Student: The target is a UspA domain-containing protein from Nocardiaceae: MDCEPAHRLGGTMTIAVVHKDSPEGRAAIVAAARESVGRSEELLVLHVLDDVNIGDTADTGDTEDDRAALRGEIQSALDAGGFSETKWDLRTTEHDGDPVTALVNLVHGAGVDLLIVGTRRMSPIGKFLLERPLQRLLLEVEAPILVVKEPLPAE

The starting minibinder is: GYTLEELREFYEESVDRLEEMVEEGASDEEIRAFGESAIEKFREMKKENPDDKEFLKLANRLIQFVGYIIYQDEHPQYFDRDDEDGSLPLPNN

Folding the sequences together gives this model.
Amino acid sequence: MDCEPAHRLGGTMTIAVVHKDSPEGRAAIVAAARESVGRSEELLVLHVLDDVNIGDTADTGDTEDDRAALRGEIQSALDAGGFSETKWDLRTTEHDGDPVTALVNLVHGAGVDLLIVGTRRMSPIGKFLLERPLQRLLLEVEAPILVVKEPLPAE
Amino acid sequence: GYTLEELREFYEESVDRLEEMVEEGASDEEIRAFGESAIEKFREMKKENPDDKEFLKLANRLIQFVGYIIYQDEHPQYFDRDDEDGSLPLPNN
Repeated sequence: MDCEPAHRLGGTMTIAVVHKDSPEGRAAIVAAARESVGRSEELLVLHVLDDVNIGDTADTGDTEDDRAALRGEIQSALDAGGFSETKWDLRTTEHDGDPVTALVNLVHGAGVDLLIVGTRRMSPIGKFLLERPLQRLLLEVEAPILVVKEPLPAE
Repeated sequence: GYTLEELREFYEESVDRLEEMVEEGASDEEIRAFGESAIEKFREMKKENPDDKEFLKLANRLIQFVGYIIYQDEHPQYFDRDDEDGSLPLPNN
């Protein structure tokens, strides 16, 4: 009776990725799918909702349509990256002016073991000016973070 | 020794100075040189807190992130709070 130990019978890590509708965001999703193979039962995709605070215009259909659009974007990125069979779940959060804190809370509440984030390729000056959210994630998230770069342009 | 708050404050002051340098038209080389001096200061602060594990982990993260900003890297970068070596962000040694 030789059974593999229980820790090898399925994914036991929680791997999460931050969704962004951008080339670096899509690269991060593909990288996260790659990391999840044999490690996780499903990939956790995190998204901070910036559009939910639209004022008095009450369009009650936006939430369901918005989430369907997010799921479509994520699946399209997985398909394009060759990970059409990856199982994943979307988790969203709202914020009250500080989307990075909302993301940190979402990560901590989910018990994430590895967080994957995409970033653009930029000069030192560009990285300094545009990477303040990454700085805060590096300071505040307890889990290891894998930073993935946008793809190099095709010729 | 230094507190975590003082470490964060030094980091914030360094970011503010880098912002001023960019607005004044500093070159990538000048930004890199300043970042290297900030990393050196973080290392000095670590020496004054040799037994404070949370301080050392945060300082390592700040060193790794400043290194990320000032150096070009073609590969994905891995950041781990448990990395006791404050070297530039590379896959685990």

Tutor: All structures and binding changes here are computed predictions, not measurements.

Student: Is binding gained or reduced with the binder mutation E74->Y?

Tutor: Greatly reduced, the prediction says. In the starting design, our reference, loop residue E74 forms a salt bridge with target R121. With tyrosine, no reliable binding pose emerges, plausibly because the negative charge is gone.

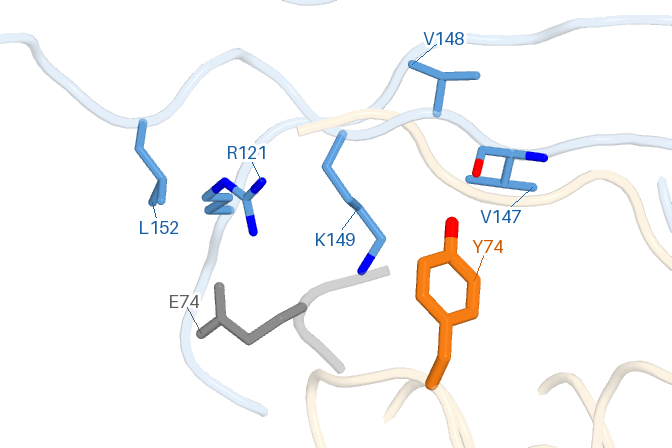
E74->Y overlaid on the reference pose near target R121, with the old side chain gray, the new one orange and target residues blue. The close-ups each come from a single predicted structure, whose polar contacts are dashed; some don't hold up in repeat predictions, and the text doesn't count them.

Student: Verdict on F65->H?

Tutor: Strongly detrimental to predicted binding. F65, in helix 3, rests against target L134, Q135 and L138. Histidine leaves the binder's placement uncertain, and its ring is probably too polar for those leucines.

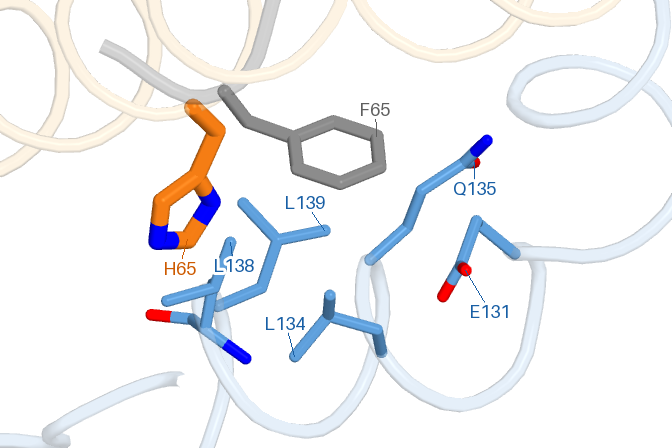
F65->H overlaid on the reference pose, with target L134, Q135 and L138.

Student: Does D73->L cost us anything in binding?

Tutor: Yes, much of the predicted binding is lost. Loop residue D73 hydrogen-bonds through its backbone to target K149, while the variant has no dependable pose. Leucine has the same backbone groups, so that contact doesn't explain the loss.

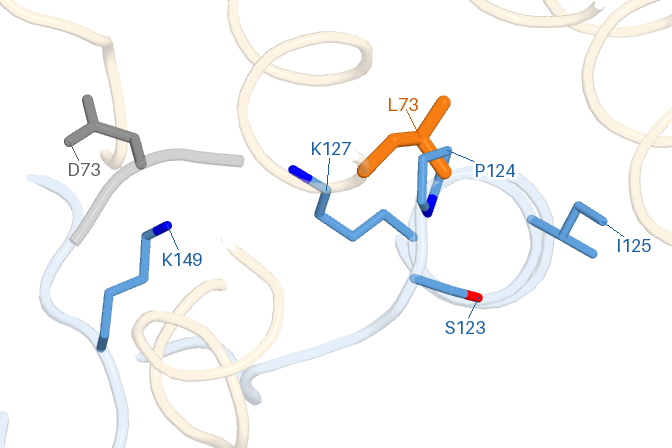
D73->L overlaid on the reference pose, with target K127 and K149.

Student: Would the F65->Q variant hurt the binder's grip?

Tutor: Yes, it is expected to weaken sharply. The ring's packing against target L134, Q135 and L138 gives way to an uncertain pose. As with histidine, a polar side chain seems ill suited to this largely hydrophobic patch.

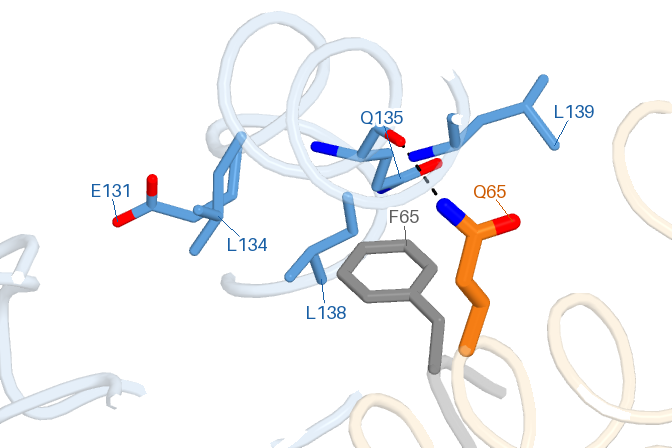
F65->Q beside target L134, Q135 and L138.

Student: Is binding gained or reduced with D28->H?

Tutor: Heavily reduced, as modelled. D28, in helix 2, lies against target P124, and with histidine the binder cannot be placed reliably. That contact alone doesn't account for so large a drop.

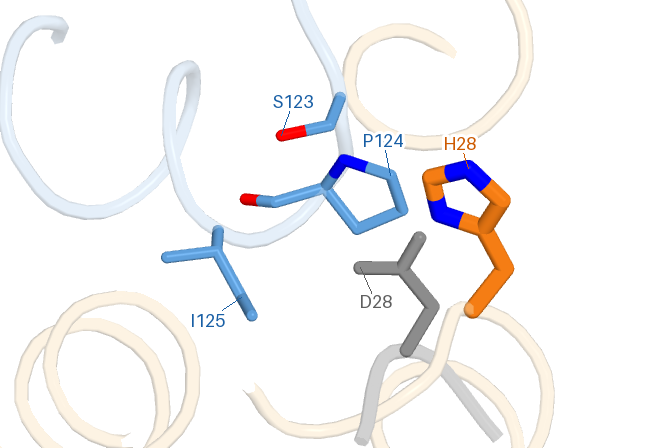
D28->H overlaid on the reference pose near target P124.

Student: Verdict on Q77->V?

Tutor: Beneficial in the prediction, so this becomes the reference. This strand position keeps its backbone pairing with target V147 but gives up a hydrogen bond to target K149. Binder F79 gains packing against target I145, while binder Y68 loses its hydrogen bond to target T119. Valine favors strands and may steady the pairing.

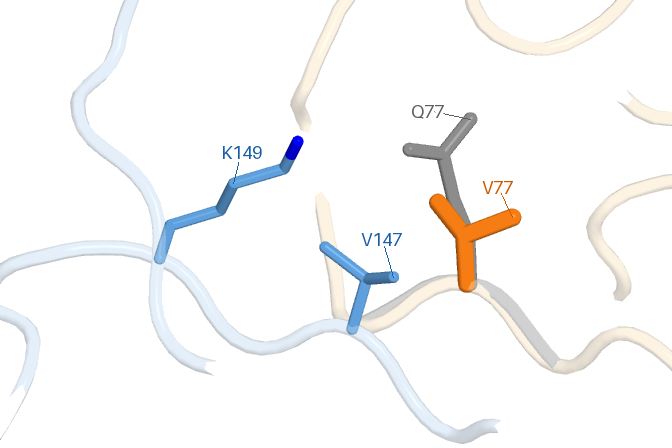
Q77->V beside target V147 and K149.

Student: Do D28->S and I69->F together cost us anything?

Tutor: Yes, predicted binding falls, so the reference stands. Position 28 leaves target P124 and only grazes K127. In helix 3, I69 touches target K127 and F128, with a backbone hydrogen bond to K127; F69 instead meets F128, L129 and L130. The pose shifts, and despite gains elsewhere, binder V15 and E19 lose target F128. Either mutation could be responsible.

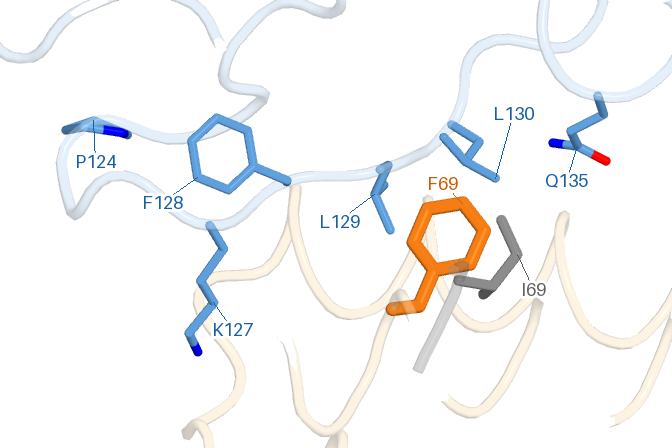
I69->F with target K127, F128, L129 and L130.

Student: Would D73->P hurt the binder's grip?

Tutor: No, it improves the modelled grip and joins the reference. The salt bridge D73 now makes with target K149 becomes a backbone hydrogen bond, and binder Q72 also bonds to that lysine, though packing against target P124 and I125 is lost. Proline may hold the loop in a useful shape that leucine does not.

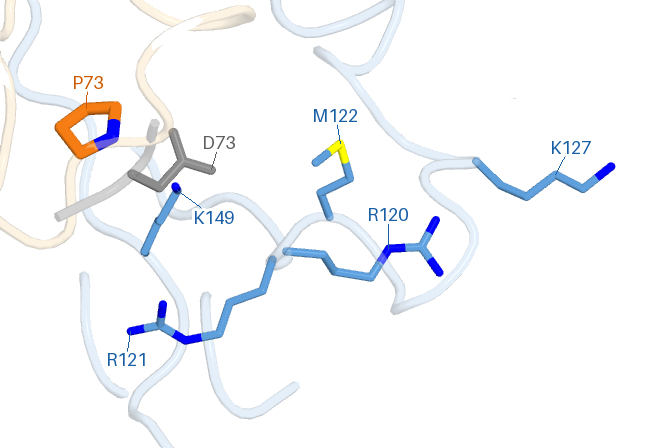
D73->P near target R121, K127 and K149.

Student: Is binding gained or reduced with Y68->R?

Tutor: Predicted binding is sharply reduced. Y68, in helix 3, nestles against target L130 and K149, whereas arginine yields no trustworthy pose. Losing the ring and placing a positive charge beside a lysine could both hurt.

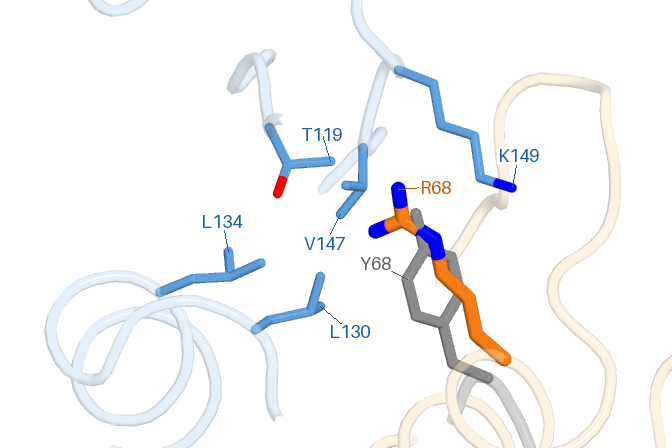
Y68->R beside target L130 and K149.

Student: Verdict on L58->S with I69->P?

Tutor: Detrimental, as computed, so neither is kept. Both sit in helix 3. L58 brushes target L139, while serine makes no lasting contact. I69 touches target L130, and proline adds F128 and L129, but binder Q72 loses its bond to target K149. Proline may distort the helix, or serine may weaken its packing; the effects aren't separated.

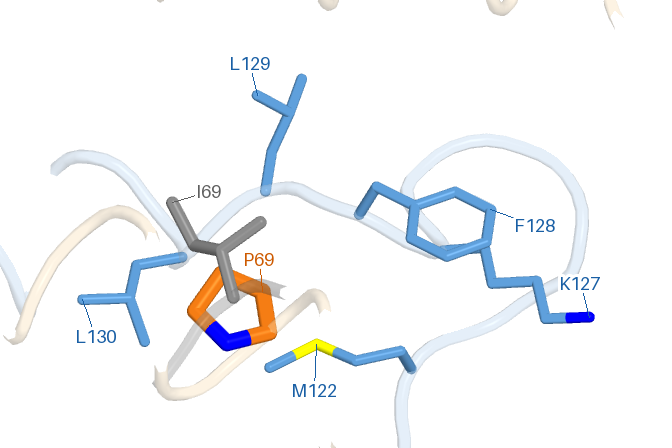
I69->P with target F128, L129 and L130.

Student: Does K57->R with L62->M cost us any binding?

Tutor: No, the pair gains predicted binding and enters the reference. In helix 3, neither residue at 57 holds a steady target contact, and both residues at 62 just skim target L139. Binder R61 gains a hydrogen bond to the backbone of target E142, while binder Q72 loses its bond to target K149. Any benefit looks indirect, and neither mutation can take sole credit.

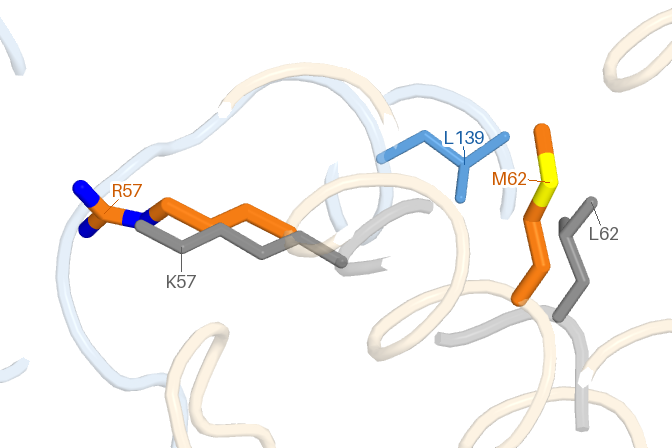
L62->M and K57->R with target L139.

Student: Would E23->L hurt the binder's grip?

Tutor: No, predicted binding holds about steady, and the reference keeps E23. Leucine gives this helix 1 position new packing against target I125. Meanwhile, target E142 trades its hydrogen bond with binder R61 for a salt bridge with binder R81. The changes may offset one another.

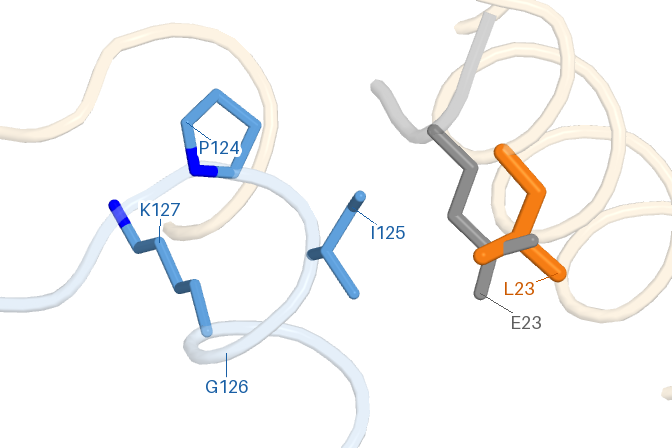
E23->L near target I125.

Student: Is binding gained or reduced with Y11->F and P73->D?

Tutor: Greatly reduced in the prediction. In helix 1, phenylalanine keeps Y11's packing against target L139 but loses Q135, lacking the hydroxyl for that hydrogen bond. Aspartate at 73 loses the backbone bond to target K149 and scarcely reaches it. The earlier gain with proline suggests its removal matters, but Y11's share is unknown.

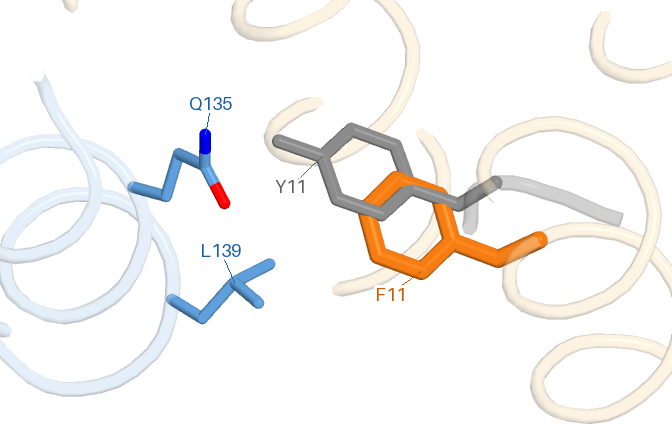
Y11->F beside target Q135 and L139.

Student: Verdict on R61->Y?

Tutor: Detrimental to modelled binding. From helix 3, R61 hydrogen-bonds to the target backbone at L138, V141, E142 and A143. Tyrosine keeps only the A143 bond and leans against L138 and L139. New polar contacts from binder R57 and R81 apparently don't compensate. Arginine's spread of hydrogen-bond donors probably suits these backbone carbonyls better.

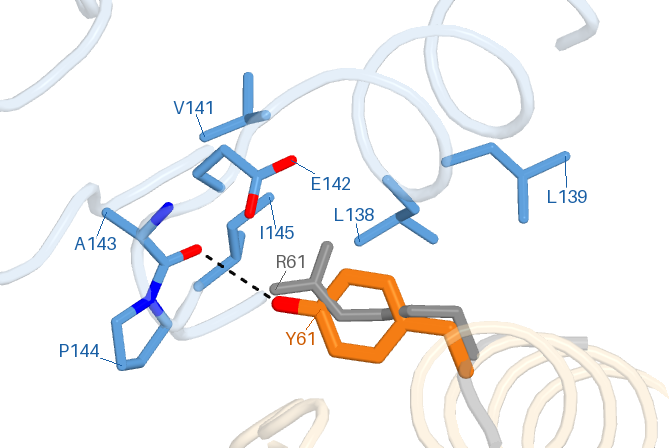
R61->Y with target L138, V141, E142 and A143.

Student: Do F65->I and P73->Q cost us anything?

Tutor: No, predicted binding improves, and both join the reference. I65 retains the contacts with target Q135 and L138 and adds L139. Q73 preserves the backbone bond to target K149, and binder Y68 gains packing against target L130. Unlike histidine or glutamine, isoleucine keeps position 65 hydrophobic, which may help, though either mutation could drive the gain.

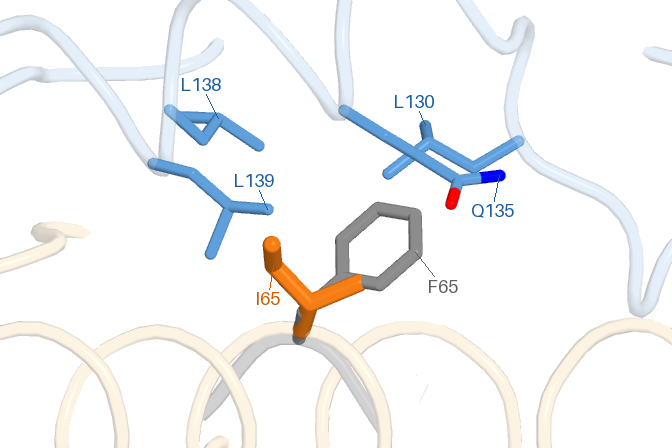
F65->I beside target Q135, L138 and L139.

Student: Would D16->S hurt the binder's grip?

Tutor: No, binding is expected to stay about level, and the reference keeps D16. This helix 1 aspartate forms a salt bridge with target R132, which serine hardly reaches. Binder E12 and E19 also pair with that arginine in the reference, perhaps making D16 dispensable.

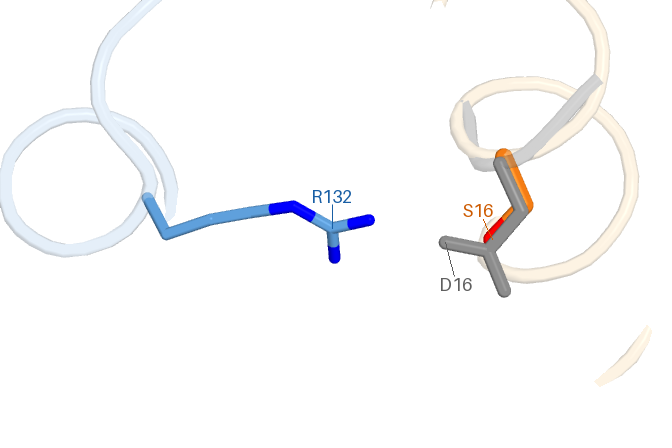
D16->S near target R132.

Student: Which design ranks best overall?

Tutor: The one carrying K57->R, L62->M, F65->I, D73->Q and Q77->V. It is predicted to bind far better than the start, with a confidently modelled interface: GYTLEELREFYEESVDRLEEMVEEGASDEEIRAFGESAIEKFREMKKENPDDKEFLRLANRMIQIVGYIIYQQEHPVYFDRDDEDGSLPLPNN

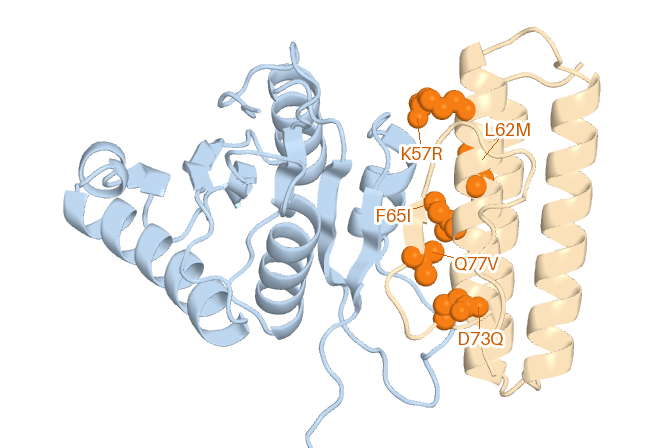
The whole final complex, with the target pale blue, the binder pale orange and side chains that differ from the start as orange spheres.

Student: What does this target want from a binder?

Tutor: The predictions favor a helix 3 with arginine at 61 for the target backbone around L138 to A143, a hydrophobic residue at 65 for target L138 and L139, and tyrosine at 68 against target L130 and K149. They also favor valine at 77, in a strand pairing with target I145 and V147, and glutamate at 74 facing target R121. Keeping binder Y11 and I69 looks sensible, though their replacements appear only in paired mutations. Position 73 accepts proline or glutamine, each bonding through its backbone to target K149.

On the binder, the predictions argue against polar residues at 65, arginine at 68, tyrosine at 61 or 74, leucine at 73 and histidine at 28.